Designing a minibinder against an anti-sigma factor

The target was an anti-sigma factor from Actinomycetes.

Target sequence: MLATAAAAFAVGWLVRPTPPPPPLESVAVQVSDPDISATADVVPHTWGVEVKLSGSGFTAGEVYRVAVLEEDGDAAPAGAFLGTGPAELDCNLNSPVLRTDAEGFVVVDASGAVVLSSEF

Starting binder sequence: GKRVRIDVFPVPPFGYYYYYYDYEDNYDITIYVDGNVIATFTPISPNEVEVIINGEVRIVPRRDYDRAMREAEELIQ

Predicted complex (target, then binder):
Amino acid sequence: MLATAAAAFAVGWLVRPTPPPPPLESVAVQVSDPDISATADVVPHTWGVEVKLSGSGFTAGEVYRVAVLEEDGDAAPAGAFLGTGPAELDCNLNSPVLRTDAEGFVVVDASGAVVLSSEF
Amino acid sequence: GKRVRIDVFPVPPFGYYYYYYDYEDNYDITIYVDGNVIATFTPISPNEVEVIINGEVRIVPRRDYDRAMREAEELIQ
């Protein structure tokens, strides 16, 4: 009796659904620097859109800045990341701009030049 | 090779600290190598960032932000 009840309880825990992963939306990436190879997905959150940027070829030691583009041409900062040269790099940059208000993003280098962009 | 992950959240991460939104480089940044945290960057005032690299804590002015990040990159290598 006790073993049967414990087994039933344990099975309930083992088969309990896990939360679904956040939805990923693949977005096209336009790379202006031929040394950079990158892909991007975006994730809508209740606080804003997250840009998930994966790639390589960002100059080692250079700080890149990301901004999410809004309607009316406004740009909202979405953070910065460090280039690691040929190493594979996964950047998860969170923005306060809601997905429904986001029209794309840009990545700029230390000189302010756009090295990568995306339009949703 | 090594797997590098960088997580970036605005300060505040959920839009709470609206005051910090008006300052450049107002982000919590965490750098992972193979799943281990090797560096964090946390703005602590309008003019200063707390930098922790391999457990060593420094407070740097915001104008030194890029230099501090380059120091962290040298440790990734």

Every structure here was computed, and every statement about binding is a prediction drawn from a modelled interface rather than a measurement.

1. We begin with D7P, in the binder's first strand, which was predicted to impair binding severely. Asp7 had made a hydrogen bond to the target's Asn92, and the mutant could not be placed reliably on the target. The binder residues on either side paired with the target's backbone, so proline, with its rigid ring and missing amide hydrogen, probably distorted that strand. The starting sequence remained the working design.

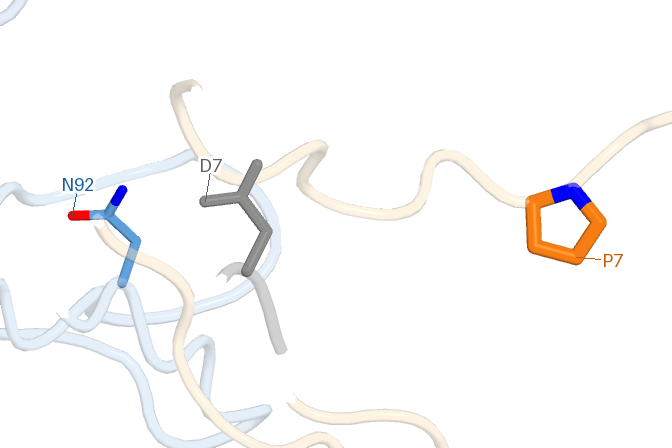
D7P is laid onto the earlier design's pose near target Asn92, with the old side chain in gray, the new one in orange and the target in blue. In every panel, a dashed line is a polar contact in that particular model; the text counts only contacts that most of the models share.

2. I76M, near the end of the binder's helix, left predicted binding essentially unchanged. Isoleucine had only grazed the target's Leu82 and Thr84, while methionine rested against Thr84. That firmer contact brought no evident benefit, and Ile76 stayed.

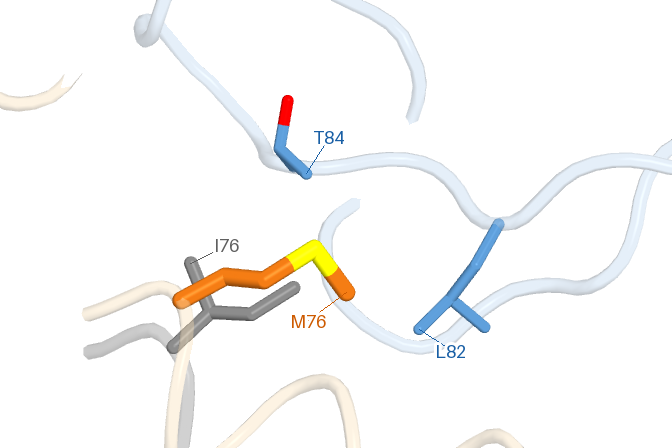
I76M is shown beside target Leu82 and Thr84.

3. M69F, also in the helix, made little difference to predicted binding. Like methionine, phenylalanine covered the target's hydrophobic patch of Val63, Phe81 and Leu82, although binder Ile6 lost touch with target Leu82, and binder Tyr27 with target Pro77. The patch seemed to accept either nonpolar side chain, and Met69 was retained.

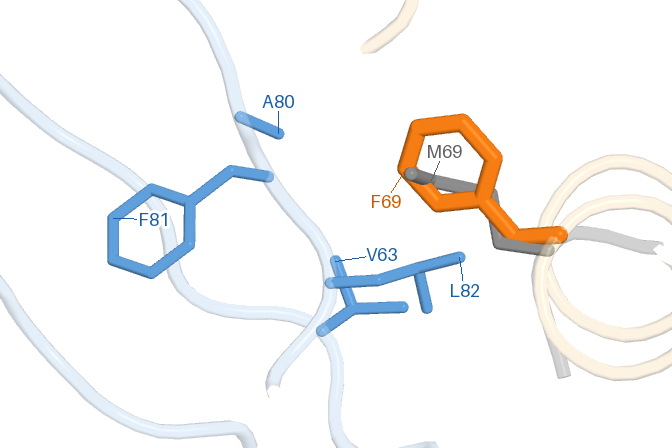
M69F is shown with target Val63, Ala80, Phe81 and Leu82.

4. The helix edit E74A was predicted to be neutral. Neither glutamate nor alanine made a lasting contact with the target, which probably explains why removing the charge mattered so little. The edit was not kept.

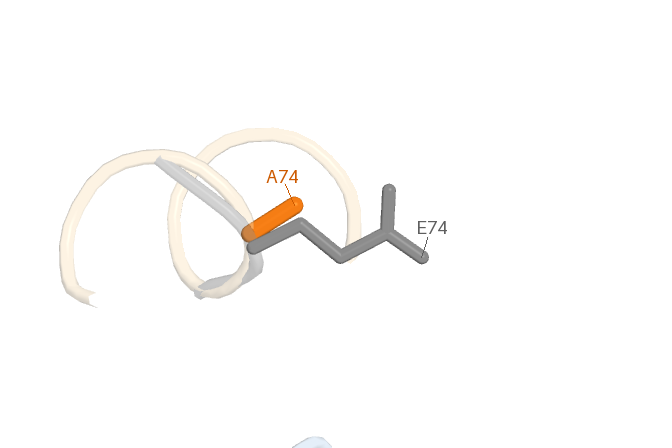
E74A is shown with no target residue near enough to draw.

5. Y27H, in the binder's second strand, was predicted to improve binding. Both rings lay against the target's Pro77, Ala78 and Gly79, and both made a hydrogen bond to the Gly79 backbone, so the contacts do not explain the gain. A smaller polar ring may simply have fitted this stretch better. This mutant became the working design.

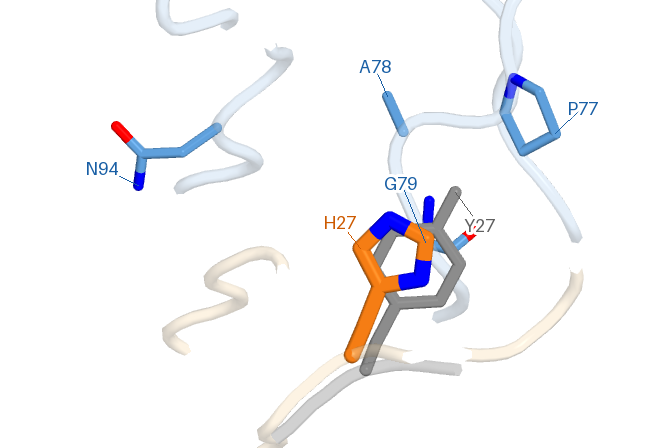
Y27H is shown with target Pro77, Ala78, Gly79 and Asn94.

6. With Y65F, in the helix, predicted binding improved. Tyrosine had only brushed the target's Arg65, whereas phenylalanine settled against the target's Ala80. The edit removed just a hydroxyl, which may have been awkward to accommodate at the tip of a rigid ring. Phe65 joined His27 in the working design.

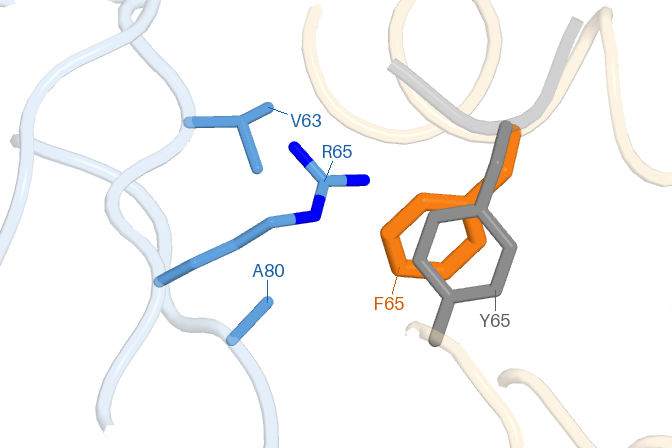
Y65F is shown near target Val63, Arg65 and Ala80.

7. Further along the helix, E73L was predicted to improve binding. Glutamate had lain against the target's Ala60, Gly61 and Leu82; leucine kept the Ala60 and Leu82 contacts, and binder His27 gained a hydrogen bond to the backbone of target Pro77. This largely nonpolar surface probably suited leucine better than a charged group, which is costly to shield from water. The edit was carried forward.

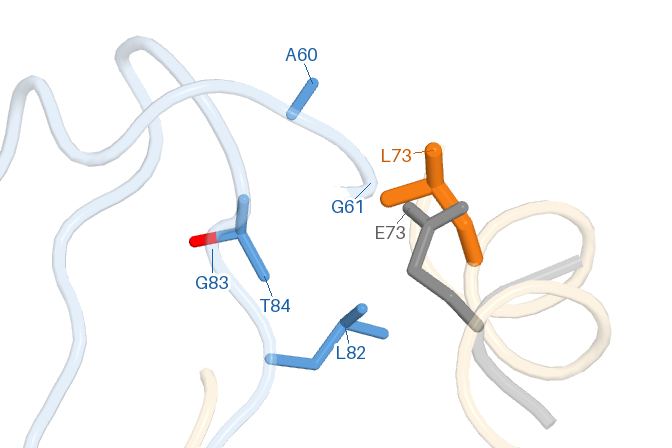
E73L is shown among target Ala60, Gly61, Leu82, Gly83 and Thr84.

8. P10L, in the first strand, impaired predicted binding. Proline had touched the target's Asn94 and Pro96, but leucine reached only Pro96. Binder His27 also lost its hydrogen bond to target Pro77, and binder Phe65 its contact with target Ala80. Proline's rigidity may have helped seat the binder, and it stayed in the working design.

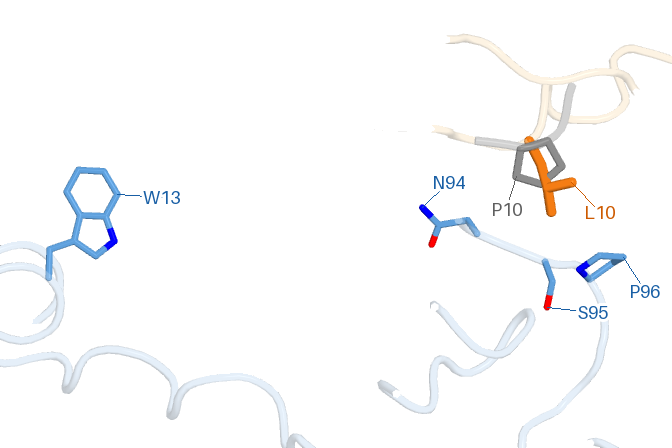
P10L is shown with target Trp13, Asn94, Ser95 and Pro96.

9. One position earlier, F9P was predicted to impair binding sharply. Phe9 had leaned on the target's Asn94, and with proline the complex had no dependable arrangement. As at position 7, the likely cause was a disturbed backbone next to binder Val8, which paired with the target's strand. The mutant was set aside.

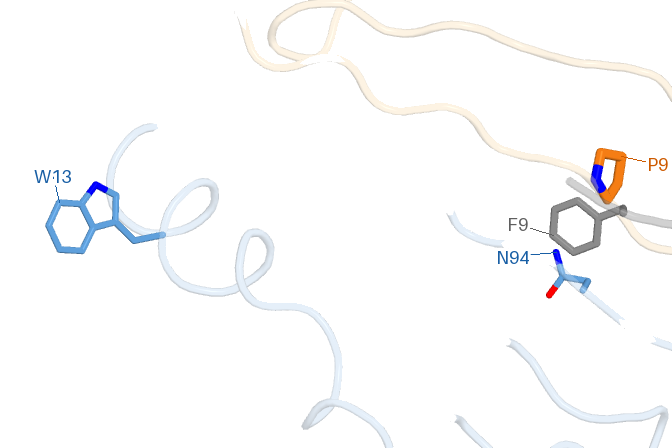
F9P is shown near target Trp13 and Asn94.

10. For D66P, in the helix, the prediction was greatly impaired binding. Proline still touched the target's Val63 but could not replace aspartate's salt bridge to target Arg65, and binder Val4 lost its backbone hydrogen bond with target Glu88. Both the missing charge and a strained helix could have contributed, and this mutant did not separate them. Asp66 stayed.

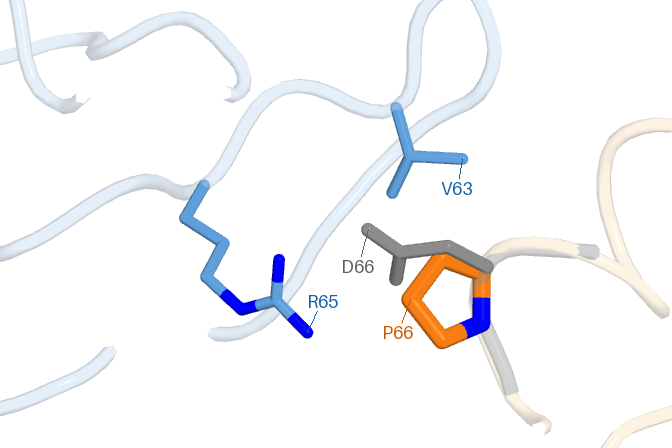
D66P is shown beside target Val63 and Arg65.

11. F65Q left predicted binding about where it was. Phenylalanine had rested on the target's Ala80, while glutamine found no stable partner on the target, and binder Ile6 lost contact with target Cys91. The Ala80 contact at this position thus looked dispensable, suggesting that Y65F had helped mainly by removing tyrosine. The working design kept Phe65.

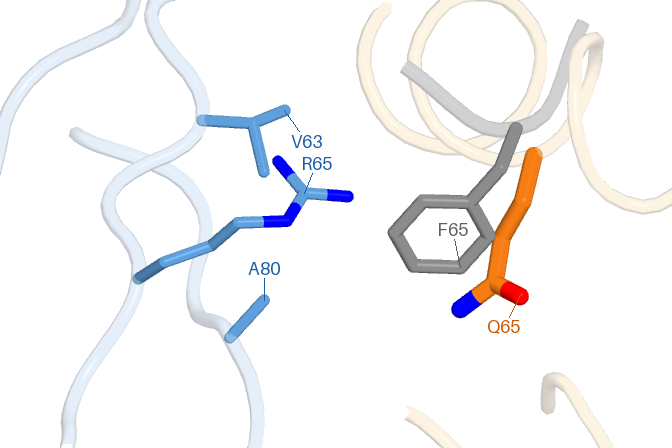
F65Q is shown with target Val63, Arg65 and Ala80.

12. In the first strand, R5F was predicted to impair binding. Phenylalanine pressed against the target's Asp90 and Asn92, which arginine had only skimmed. However, the hydrogen bonds from binder Val4 to target Glu88 and from binder Asp7 to target Asn92 disappeared, as did binder Phe65's contact with target Ala80. A bulky nonpolar ring probably sat poorly among these polar groups, and the edit was dropped.

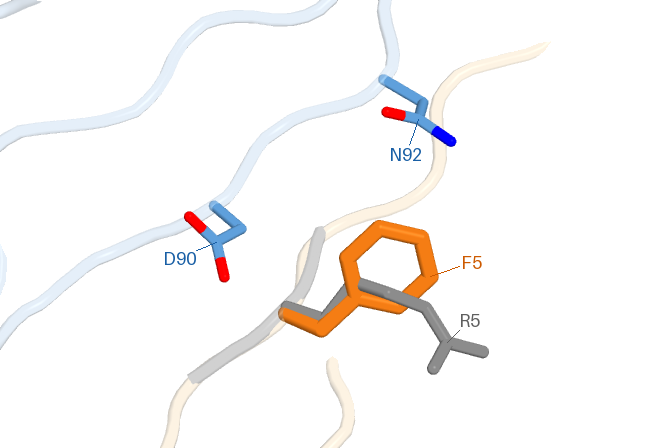
R5F is shown beside target Asp90 and Asn92.

13. I29F, in the second strand, heavily impaired predicted binding. Isoleucine had touched the target's Ala80, and phenylalanine reached Gly79 as well. Binder Arg5 gained contact with target Asp90, but binder Pro10 and Phe65 came away from target Pro96 and Ala80, respectively. The larger ring may have acted as a wedge in a tight space. Ile29 was retained.

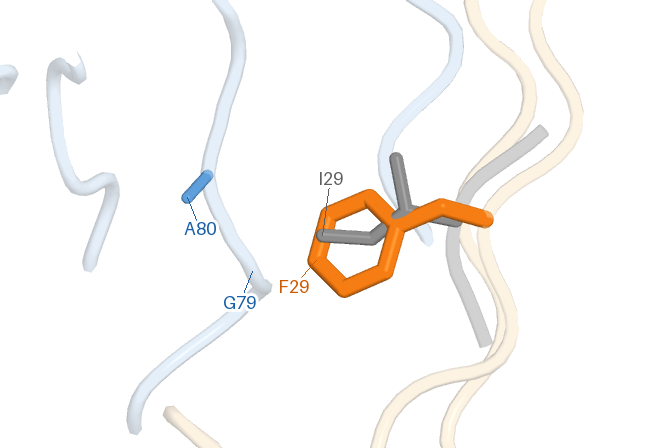
I29F is shown with target Gly79 and Ala80.

14. F9N had no appreciable effect on predicted binding. Where phenylalanine had lain against the target's Asn94, asparagine made a hydrogen bond to it. The ring was apparently unnecessary, which supported a backbone explanation for F9P. The working design was unchanged.

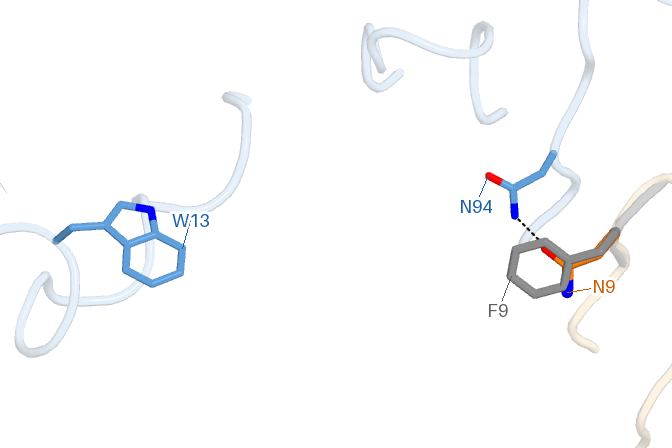
F9N is shown near target Trp13 and Asn94.

15. Back in the helix, L73M was predicted to impair binding. Methionine kept leucine's contacts with the target's Ala60 and Leu82 and added Gly61 and Thr84, so the contacts alone do not explain the loss. Compact, branched leucine may have fitted with less cost in flexibility, and it remained in place.

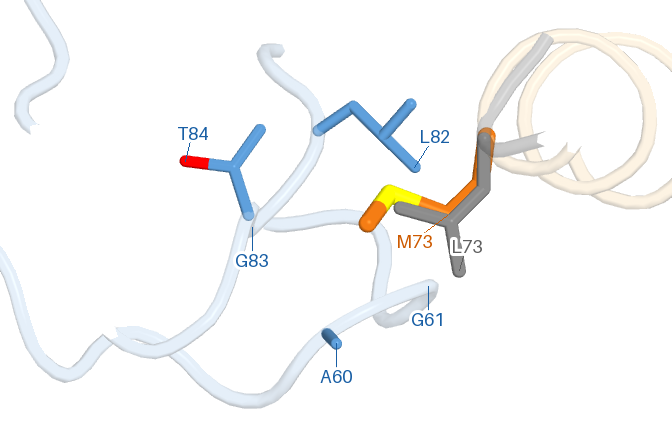
L73M is shown among target Ala60, Gly61, Leu82, Gly83 and Thr84.

16. With H27L, in the second strand, binding was predicted to be strongly impaired. Histidine had lain along the target's Pro77, Ala78 and Gly79, hydrogen bonding to the backbone of Pro77 and Gly79; leucine merely touched Gly79. Elsewhere, binder Asp25 lost its salt bridge to target Arg65, and binder Ile6 and Pro10 parted from target Phe81 and Pro96. New contacts from binder Arg5, Tyr23 and Glu24 to target Asp90, Pro96 and Pro77, respectively, did not compensate. This site probably needed a hydrogen-bonding ring, which tyrosine and histidine both offered. His27 stayed.

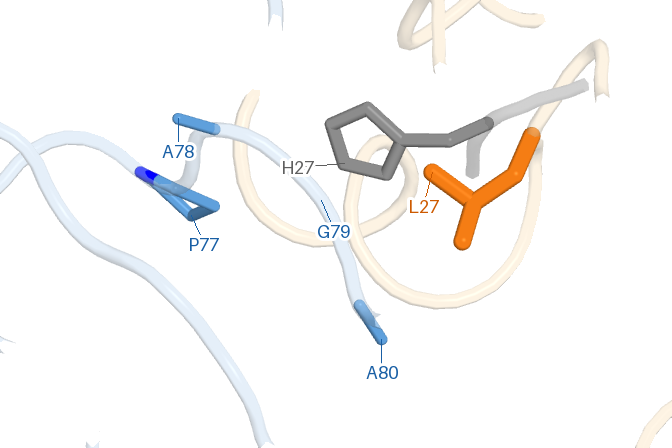
H27L is shown with target Pro77, Ala78, Gly79 and Ala80.

The best design overall was Y27H/Y65F/E73L, which was predicted to bind far better than the starting sequence.

Final binder sequence: GKRVRIDVFPVPPFGYYYYYYDYEDNHDITIYVDGNVIATFTPISPNEVEVIINGEVRIVPRRDFDRAMREALELIQ

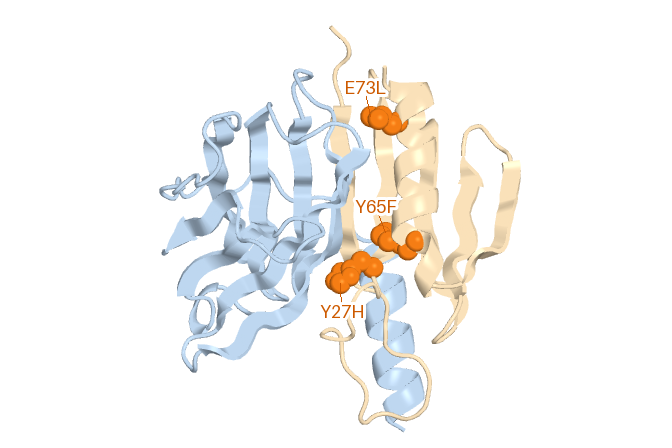
The final complex is shown with the target in pale blue, the binder in pale orange and the Y27H/Y65F/E73L side chains as orange spheres.

So what did this target want from a binder? The predictions favored an intact first strand, with binder Val4, Ile6 and Val8 pairing along the target's backbone from Glu88 to Asn94 and laying nonpolar side chains on target Leu89, Phe81 and Leu93. In the binder's second strand, they favored a small hydrogen-bonding ring at position 27, and isoleucine over phenylalanine at 29. In its helix, they favored a hydrophobic residue at 69 and leucine at 73, both against target Leu82, while binder Asp66 and the loop residue Asp25 supplied negative charge for target Arg65.

Binder positions 9, 65, 74 and 76 tolerated some variation, though phenylalanine was preferred to tyrosine at 65. The predictions argued against proline at 7, 9 or 66, while preferring it to leucine at 10. They also disfavored leucine at 27, phenylalanine at 5 or 29, and glutamate or methionine at 73. A side chain that touched more of the target was not, for that reason alone, predicted to improve binding.